# Fitting an antibody to a glutathione S-transferase

The binder covers a surface of helices, strands and loops on a glutathione S-transferase from Actinomycetota, where charged side chains lie among proline, glycine and aromatic residues.

Target sequence: MMQPIFHIATVADWEAAQRSGAYTTSTRGRTLAEEGFIHASRTEQVAPVFERYYRDAGEPLVLLVVDPDRLSAEVRVEPVGADTYPHVYGPIDPAAVVEVHPLDADGRWGQSRDQR

The binder is an antibody Fv, with its heavy chain (HC) and light chain (LC) each numbered sequentially.

Starting design: VH: EVQLVESGGGLVQPGGSLRLSCAASGFTYTNAIMHWVRQAPGKGLEWVAYIALKDGITDYADSVKGRFTISADTSKNTAYLQMNSLRAEDTAVYYCSRYESGDDPYYLKVYWGQGTLVTVSS VL: DIQMTQSPSSLSASVGDRVTITCRASQAISYDLAWYQQKPGKAPKLLIYAADNLQSGVPSRFSGSGSGTDFTLTISSLQPEDFATYYCQSFLRSLTFGQGTKVEIK

Here is the predicted structure of the unmutated complex.
């Protein structure tokens, strides 16, 4: 059983995927068709990904918590820089998204006060 | 200071085997990706293989799949490249390289060894 | 494996010139591209990672730009120590290097 994987999405892209039945955005503004896969993260990688790619997005963001066992697409763990990241080689079915969390302006989610 | 030192290069006949070592010293952070990169005489750089030290994940360039095996012994701070069924086109200087973030996961640090020469010739 | 195509393969320039080297990926690689400098007989040195992040200790005359398939390394005012061969490398899909660009100082 694989651990959950995480993906930062704009609210607009997530809502569009719920209507269409397929989420196809990779890193901000890049599509699955352009990239060949959707970038995802382990929990601890979310903050650096937010800082690198999403801090200046200027639109509402959500964190998608994805159950990889519900994906029809292959998940491959591949190197990027000094770490490895899960890459989803196909669209994400919204049914595989088990939690959705709004992100605040600093890329935090949930109710932890220790993250101030 | 930090060092990567390759060893194990030399002259070998086609079809033979060699094992390269990359000894790392002076590093305080152990989570890293170790790479082997080669450069044939007068040619450009060619990525060969990596091993992610945290989870043991590996991958290989198509040109070496099935013939080369990367491994690491974290207790010795050493990465290895086992090269089997060597061919003349494997002749190159082989560099090891270490990719790490240190304390800042956003910031990449990359270290290189000086390389070890492998010559495959009859 | 993807292909990484650099242009030009070589160039000659004078000290003080602006130099531009391009790299094209055969498939999109987002921002996951690095630039390296290699001097004869030496190991490569990372200059830029993630398309535009200048490494610590690298002079500010070096910069990178691009995303997707088209990337550029720029040296704003070429110095004598910038004689070298420059390589791009993908960090997405495959870890392929470009074929290199040799920069010669007149």
């Amino acid at each position: 059983m694989m651990q959950p994987i995480f993906h930062i999405a704009t609210v607009a892209d997530w809502e569009a995927a719920q209507r269409s039945g397929a989420y196809t955005t990779s890193t901000r503004g890049r599509t699955l068709a352009e990239e060949g896969f959707i970038h995802a993260s382990r929990t601890e990688q979310v903050a650096p990904v937010f800082e690198r790619y999403y801090r200046d997005a200027g639109e509402p963001l959500v964190l998608l918590v994805v159950d990889p066992d519900r994906l029809s697409a292959e998940v491959r763990v591949e190197p990027v820089g000094a770490d490895t990241y899960p890459h989803v080689y196909g669209p994400i079915d919204p049914a595989a998204v088990v939690e959705v969390h709004p992100l605040d302006a600093d890329g935090r989610w949930g109710q932890s006060r220790d993250q101030r | 200071e930090v060092q990567l030192v390759e060893s194990g290069g030399g002259l070998v006949q086609p079809g033979g085997s060699l094992r390269l070592s990359c000894a790392a010293s002076g590093f305080t952070y152990t989570n890293a990706i170790m790479h082997w990169v080669r450069q044939a005489p007068g040619k450009g750089l060619e990525w060969v293989a990596y091993i992610a030290l945290k989870d043991g994940i590996t991958d290989y360039a198509d040109s070496v799949k099935g013939r080369f095996t990367i491994s690491a012994d974290t207790s010795k701070n050493t990465a290895y490249l086992q090269m089997n069924s060597l061919r003349a086109e494997d002749t190159a200087v082989y560099y090891c390289s270490r990719y790490e973030s240190g304390d800042d996961p956003y910031y990449l640090k990359v270290y290189w060894g000086q390389g070890t020469l492998v010559t495959v010739s009859s | 494996d993807i292909q990484m195509t650099q242009s030009p393969s070589s160039l000659s320039a004078s000290v003080g010139d602006r130099v531009t080297i391009t790299c094209r990926a055969s498939q999109a690689i987002s921002y996951d591209l690095a630039w390296y400098q290699q001097k004869p007989g030496k190991a490569p040195k990372l200059l830029i990672y993630a398309a535009d992040n200048l490494q610590s200790g690298v002079p500010s005359r070096f910069s990178g730009s691009g995303s997707g398939t088209d990337f550029t390394l720029t040296i704003s005012s070429l110095q004598p120590e910038d004689f070298a061969t420059y390589y791009c490398q993908s960090f997405l899909r495959s870890l392929t290097f470009g074929q290199g660009t040799k920069v010669e100082i007149k």

All structures and outcomes here are computed, and none has been checked by experiment. Each mutant is compared with the parent sequence, meaning the best design so far.

## 1. LC Ser30Thr

What does an extra methyl group do in CDR-L1?

Result: It is expected to enhance affinity. Serine rests against target Glu35, and threonine keeps that contact while adding a hydrogen bond. Both have a hydroxyl, so the gain may come from threonine's more restricted shape. The substitution is carried forward.

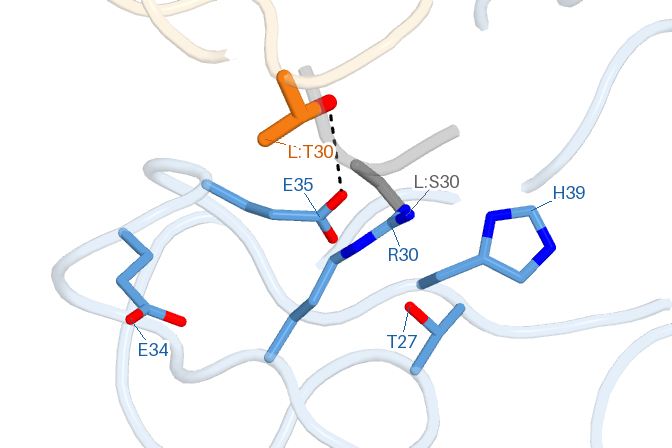
LC Ser30Thr, with the old side chain gray, the new one orange, and target residues including Glu34 and Glu35 blue. Only one of the repeated predictions is pictured each time, with dashes for its possible hydrogen bonds; a bond that most other predictions lack is treated as absent in the text.

## 2. HC Tyr50Arg

Can arginine replace an aromatic residue in CDR-H2?

Result: The mutant is predicted to bind more weakly and is dropped. Both residues touch target Pro79, but a flat ring probably suits proline better than a flexible, charged chain does.

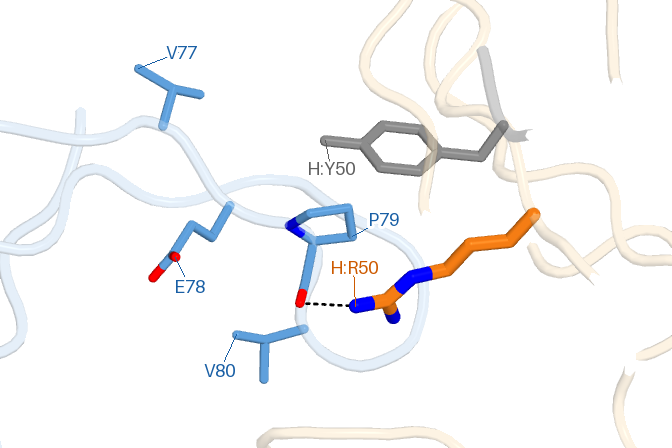
HC Tyr50Arg beside target Glu78 and Pro79.

## 3. HC Tyr106Leu

How does leucine fare at this CDR-H3 position?

Result: It is predicted to be harmless, without a gain, so the parent sequence stays. Tyrosine lies against target Arg52 and hydrogen-bonds to the Pro48 backbone. Leucine loses that bond but contacts target Glu51 as well as Arg52, which may compensate.

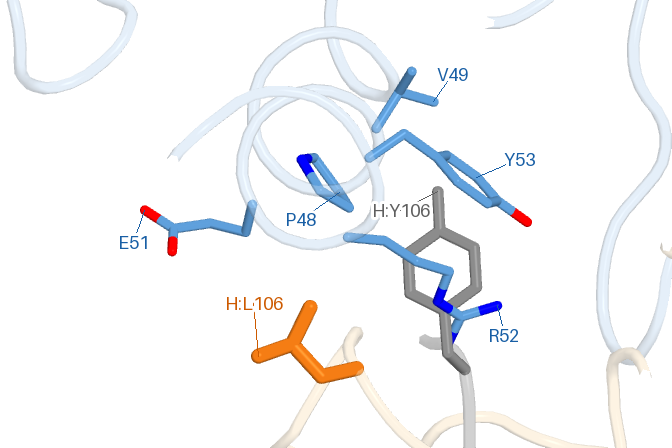
HC Tyr106Leu with target Pro48, Glu51 and Arg52.

## 4. HC Tyr50Asp, HC Tyr106Lys and LC Arg93Tyr

What if two tyrosines become charged while a CDR-L3 arginine becomes tyrosine?

Result: The combination is predicted to diminish binding sharply and is discarded. In the parent sequence, these residues contact target Pro79, Pro48, Arg52 and the Glu35 backbone. The mutant cannot be placed reliably on the target, and no single substitution can be blamed.

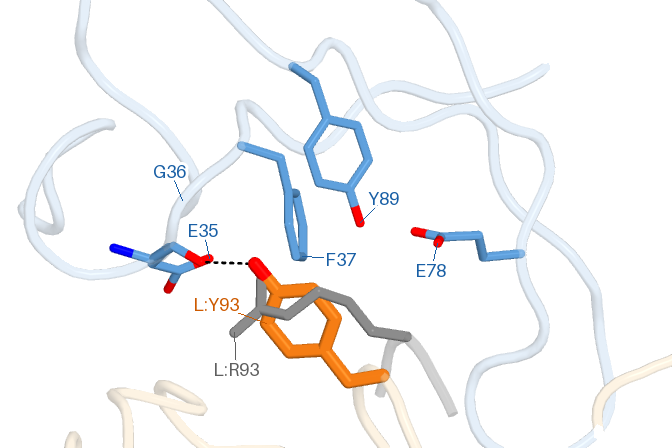
LC Arg93Tyr with target Glu35, Phe37 and Glu78.

## 5. HC Ile33Tyr

What follows from a larger side chain in CDR-H1?

Result: It is expected to reduce affinity greatly, and isoleucine stays. Isoleucine nestles against target Pro79, Ala82 and Asp83, whereas the tyrosine mutant has no dependable modelled arrangement. The ring may be too bulky for this spot.

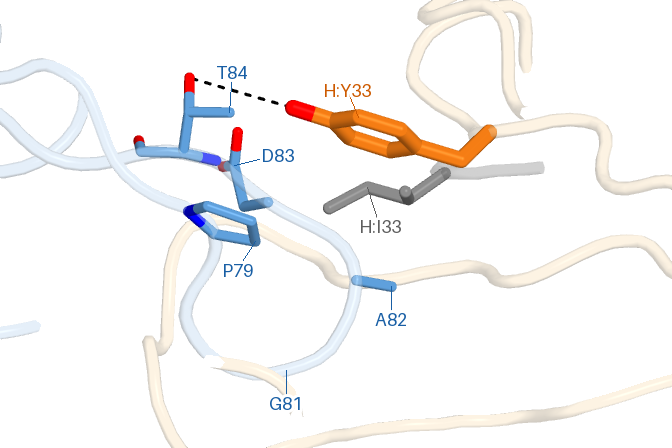
HC Ile33Tyr near target Pro79, Ala82 and Asp83.

## 6. HC Tyr106Ile

Does isoleucine behave differently from leucine in CDR-H3?

Result: Predicted binding is essentially unchanged, and the parent sequence stands. Isoleucine keeps the contact with target Arg52 without bonding to Pro48, suggesting that tyrosine's hydrogen bond is dispensable.

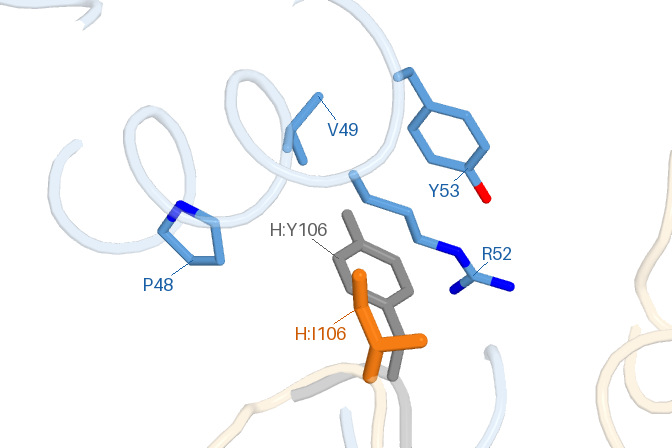
HC Tyr106Ile beside target Pro48 and Arg52.

## 7. HC Ile33Leu, HC Glu100Ile and HC Leu108Asp

What happens when a CDR-H1 side chain is reshaped and a negative charge moves along CDR-H3?

Result: The mutant is far inferior by the score and is set aside, its position on the target uncertain. In the parent sequence, all three residues border target Ala82, though HC Glu100 only grazes it. Putting a charge where HC Leu108 covers target Gly81 and Ala82 could be costly, but that effect is not isolated.

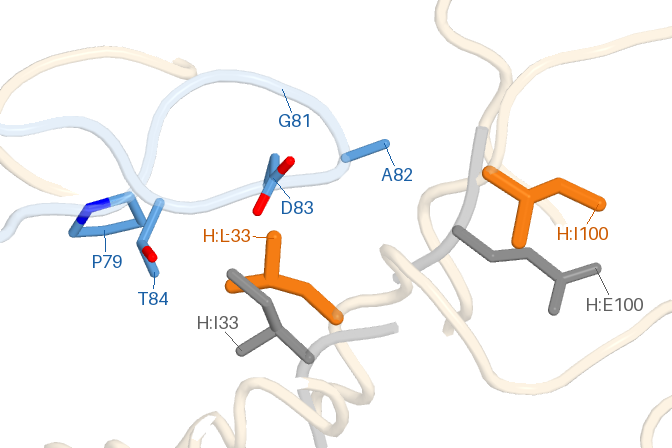
HC Ile33Leu and Glu100Ile around target Pro79, Gly81 and Ala82.

## 8. HC Ile33Thr, HC Asp55Asn and LC Tyr31Phe

How do three substitutions of roughly matched size, in three loops, add up?

Result: Together they are predicted to be very harmful and are not kept. HC Ile33 normally sits against target Pro79, Ala82 and Asp83, HC Asp55 hydrogen-bonds to target Thr84, and LC Tyr31 has no lasting contact. With no trustworthy model of the new complex, polarity at HC 33 is only one possible cause.

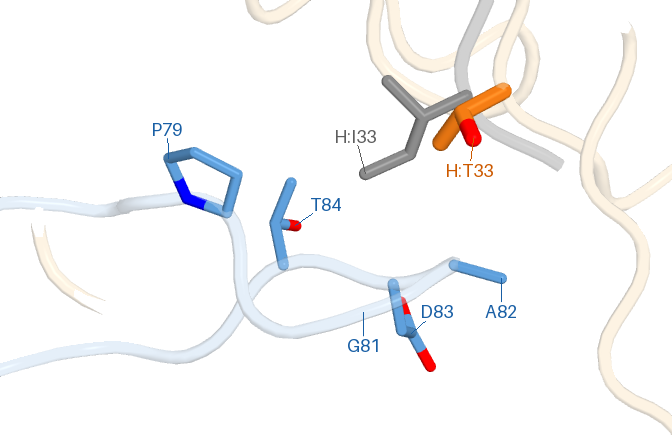
HC Ile33Thr with target Pro79, Ala82 and Thr84.

## 9. HC Tyr99Asp

Does an acid suit the start of CDR-H3?

Result: Aspartate is expected to reduce affinity, so tyrosine remains. Tyrosine only brushes target Gly81 and Ala82 here, while aspartate sits against Ala82. The contacts do not explain the loss, though shielding a charge from water may contribute.

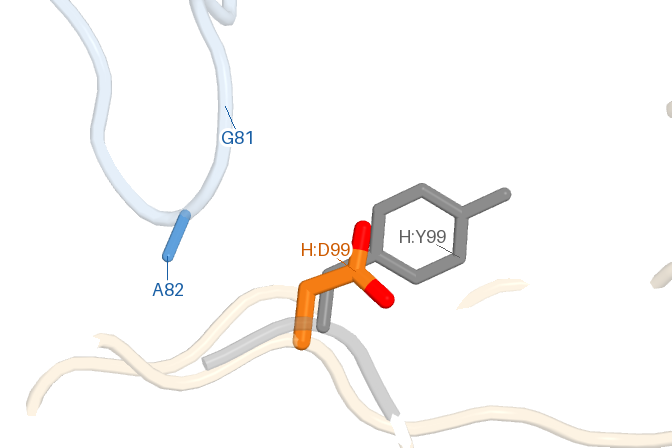
HC Tyr99Asp next to target Gly81 and Ala82.

## 10. HC Tyr106Gly, LC Thr30Ser and LC Gln55Glu

What comes of removing a CDR-H3 side chain, restoring the CDR-L1 serine and adding an acid to CDR-L2?

Result: This mutant is inferior by the score and is dropped. Glycine gives up the bond to target Pro48 and scarcely reaches Arg52. LC Ser30 retains the hydrogen bond to target Glu35, and LC 55 makes no consistent contact in either form. Lost packing and the reversal of mutant 1 may both matter.

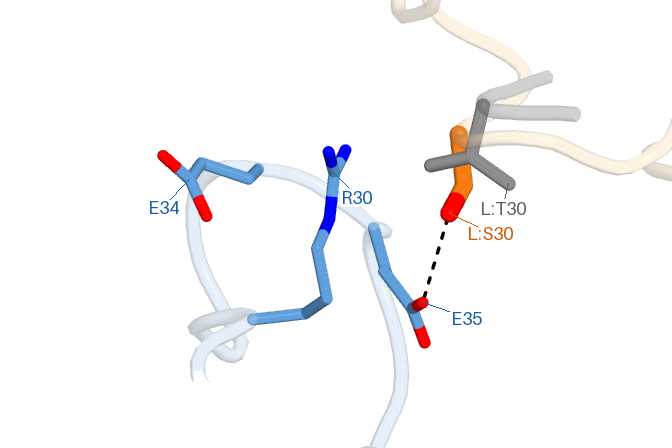
LC Thr30Ser with target Arg30, Glu34 and Glu35.

## 11. LC Phe91Tyr

What does adding a hydroxyl to this CDR-L3 ring do?

Result: It is predicted to boost binding greatly and joins the parent sequence. Phenylalanine touches target Gly81, while tyrosine also reaches Val80 and forms a backbone-to-backbone hydrogen bond with Gly81. Elsewhere, LC Ala28 gains packing and a backbone hydrogen bond with target Glu34, and LC Thr30 meets target Tyr53. The hydroxyl has no evident target bonding partner, so it may act by reseating the LC loops.

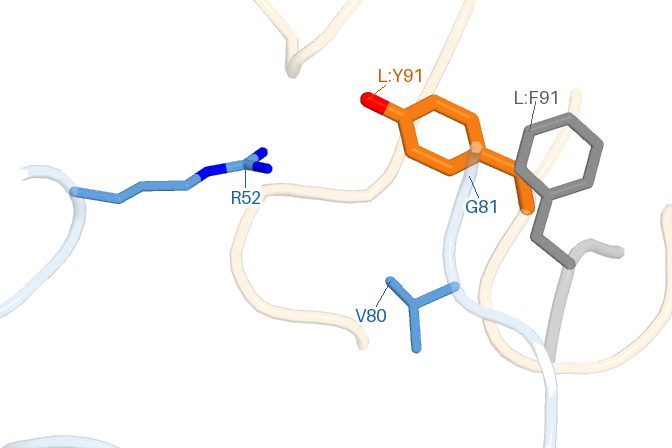
LC Phe91Tyr with target Arg52, Val80 and Gly81.

## 12. HC Tyr50Val, LC Tyr91Phe and LC Arg93His

How does the interface respond to smaller residues in CDR-H2 and CDR-L3?

Result: The mutant is predicted to bind much more weakly and is discarded. Valine still touches target Pro79, but LC 91 loses target Val80 and the Gly81 hydrogen bond. LC Arg93 lies against target Phe37 and Glu78 and bonds to the Pro79 backbone, whereas histidine merely skims Glu35 and Phe37.

Further contacts with target Tyr53, Val80 and Gly81 disappear, and new HC contacts with target Glu51, Arg52 and Thr84 apparently fail to compensate. Undoing mutant 11 probably explains part of the loss.

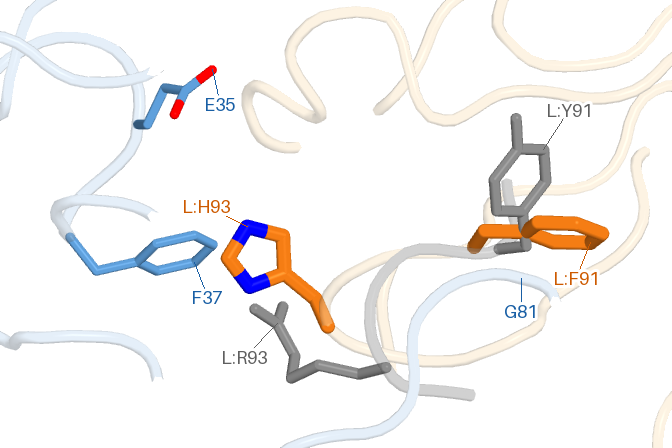
LC Arg93His and Tyr91Phe near target Glu35, Phe37 and Gly81, with the old binder laid onto the new pose.

## 13. HC Ile33Val, HC Asp55Gly and HC Tyr106Phe

What if one side chain is trimmed in each HC binding loop?

Result: The mutant is predicted to bind more tightly and becomes the parent sequence. Valine keeps target Pro79 and Ala82 but releases Asp83, and glycine loses the Thr84 hydrogen bond. Phenylalanine keeps target Pro48 and Arg52, exchanging Glu51 for Val49 and Tyr53.

LC Arg93 also trades contact with target Phe37 for a hydrogen bond to Tyr89, while LC Leu92 leaves target Val80. Better nonpolar packing against the helix is plausible, but the credit belongs to the three substitutions together.

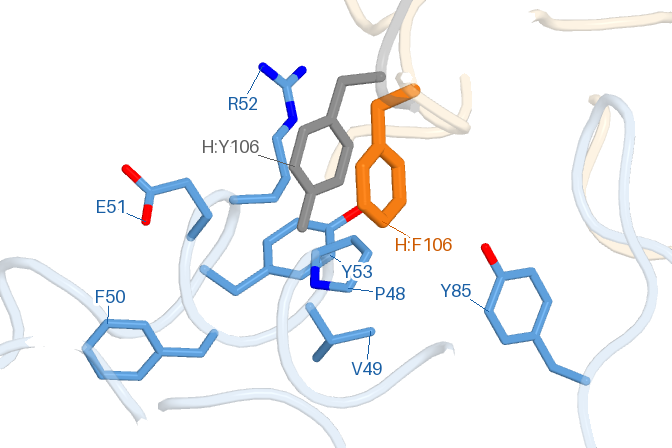
HC Tyr106Phe with target Pro48, Val49, Arg52 and Tyr53.

## 14. LC Tyr91Trp

How does a double ring fare in CDR-L3?

Result: Tryptophan is predicted to be very harmful, and tyrosine stays. Tyrosine holds target Gly81 through packing and a backbone hydrogen bond, while the mutant's placement is unresolved. The larger ring may crowd this close approach.

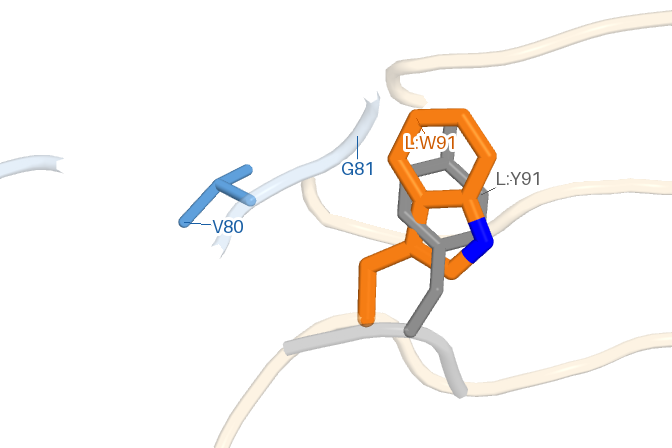
LC Tyr91Trp beside target Val80 and Gly81.

## 15. HC Tyr99Asp, HC Ser101Arg and HC Pro105Ala

What happens when CDR-H3 gains two charges and loses a proline?

Result: The set is expected to reduce affinity severely and is rejected. In the parent sequence, these residues respectively touch target Gly81, graze Ala82 and rest on Pro48. The new contacts cannot be assigned with confidence. Aspartate is unfavorable alone in mutant 9, and losing proline might also loosen the loop.

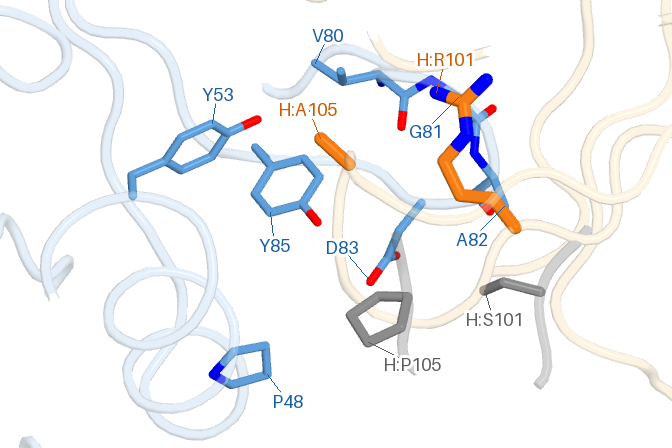
HC Ser101Arg and Pro105Ala near target Pro48 and Ala82, with the mutant laid onto the earlier design's pose.

## 16. HC Val33Asn

Can a small amide serve in CDR-H1?

Result: Asparagine is predicted to diminish binding, so valine is retained. Packing against target Pro79 and Ala82 gives way to hydrogen bonds with the Gly81 and Asp83 backbone. These may not repay the lost packing and the cost of stripping water from the amide.

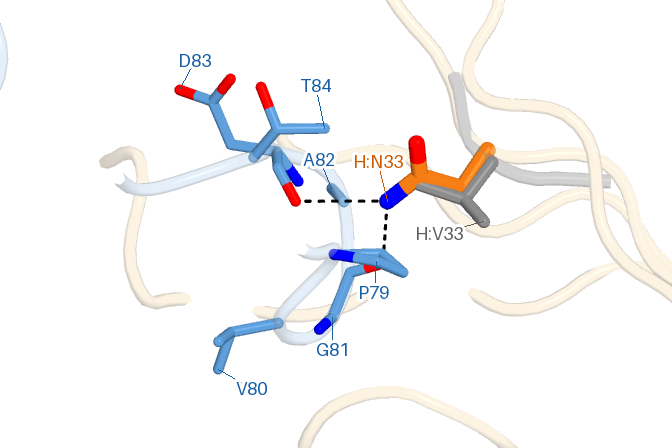
HC Val33Asn with target Pro79, Gly81, Ala82 and Asp83.

## 17. HC Tyr50Phe

What does removing the hydroxyl from this CDR-H2 ring do?

Result: The mutant is inferior by the score, and the parent sequence stands. Both rings lie against target Pro79, so the contacts leave the preference for tyrosine unexplained.

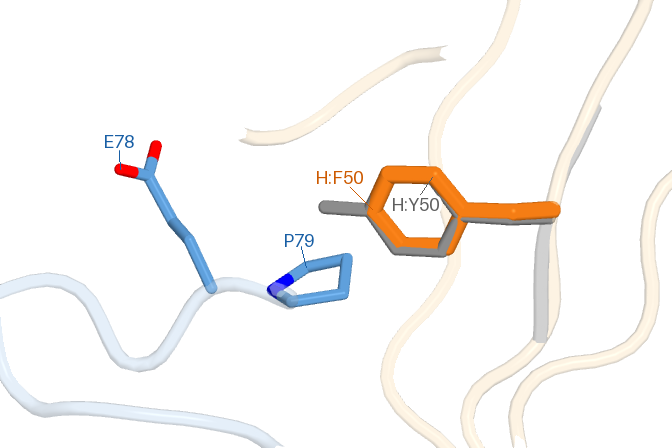
HC Tyr50Phe beside target Glu78 and Pro79.

## The best design and what the target wants

Mutant 13 is the best overall and is predicted to bind far more tightly than the starting design. It carries HC Ile33Val, Asp55Gly and Tyr106Phe, with LC Ser30Thr and Phe91Tyr.

Final design: VH: EVQLVESGGGLVQPGGSLRLSCAASGFTYTNAVMHWVRQAPGKGLEWVAYIALKGGITDYADSVKGRFTISADTSKNTAYLQMNSLRAEDTAVYYCSRYESGDDPFYLKVYWGQGTLVTVSS VL: DIQMTQSPSSLSASVGDRVTITCRASQAITYDLAWYQQKPGKAPKLLIYAADNLQSGVPSRFSGSGSGTDFTLTISSLQPEDFATYYCQSYLRSLTFGQGTKVEIK

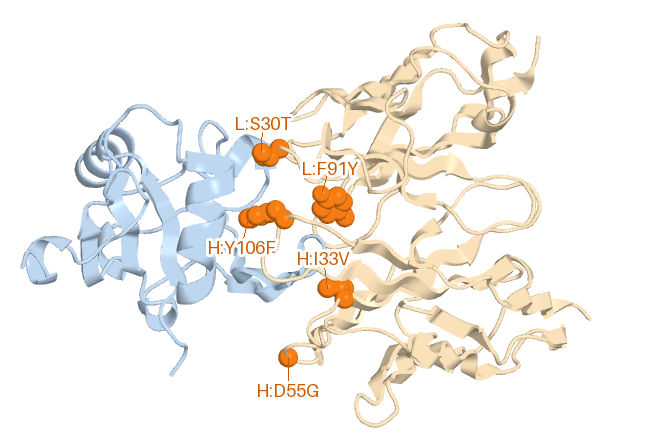
The final complex, with the target pale blue, the binder pale orange and side chains that differ from the start shown as orange spheres.

The predictions favor a close, uncharged covering for target Pro79 through Ala82. That means a compact, branched nonpolar residue at HC 33 and tyrosines at HC 50, HC 99 and LC 91, with HC Leu108 alongside. At the target helix bearing Arg52, HC 106 accepts several sizeable hydrophobic side chains, with phenylalanine in the best combination. Threonine is preferred at LC 30, facing target Glu35. LC Arg93 engages target Glu78, Pro79 and Tyr89, although its contribution is never tested alone.

The predictions argue against larger rings at HC 33 and LC 91, charge at HC 50 or HC 99, and removing the hydroxyl at HC 50 or LC 91. At HC 33, they favor keeping nonpolar packing over exchanging it for hydrogen bonds.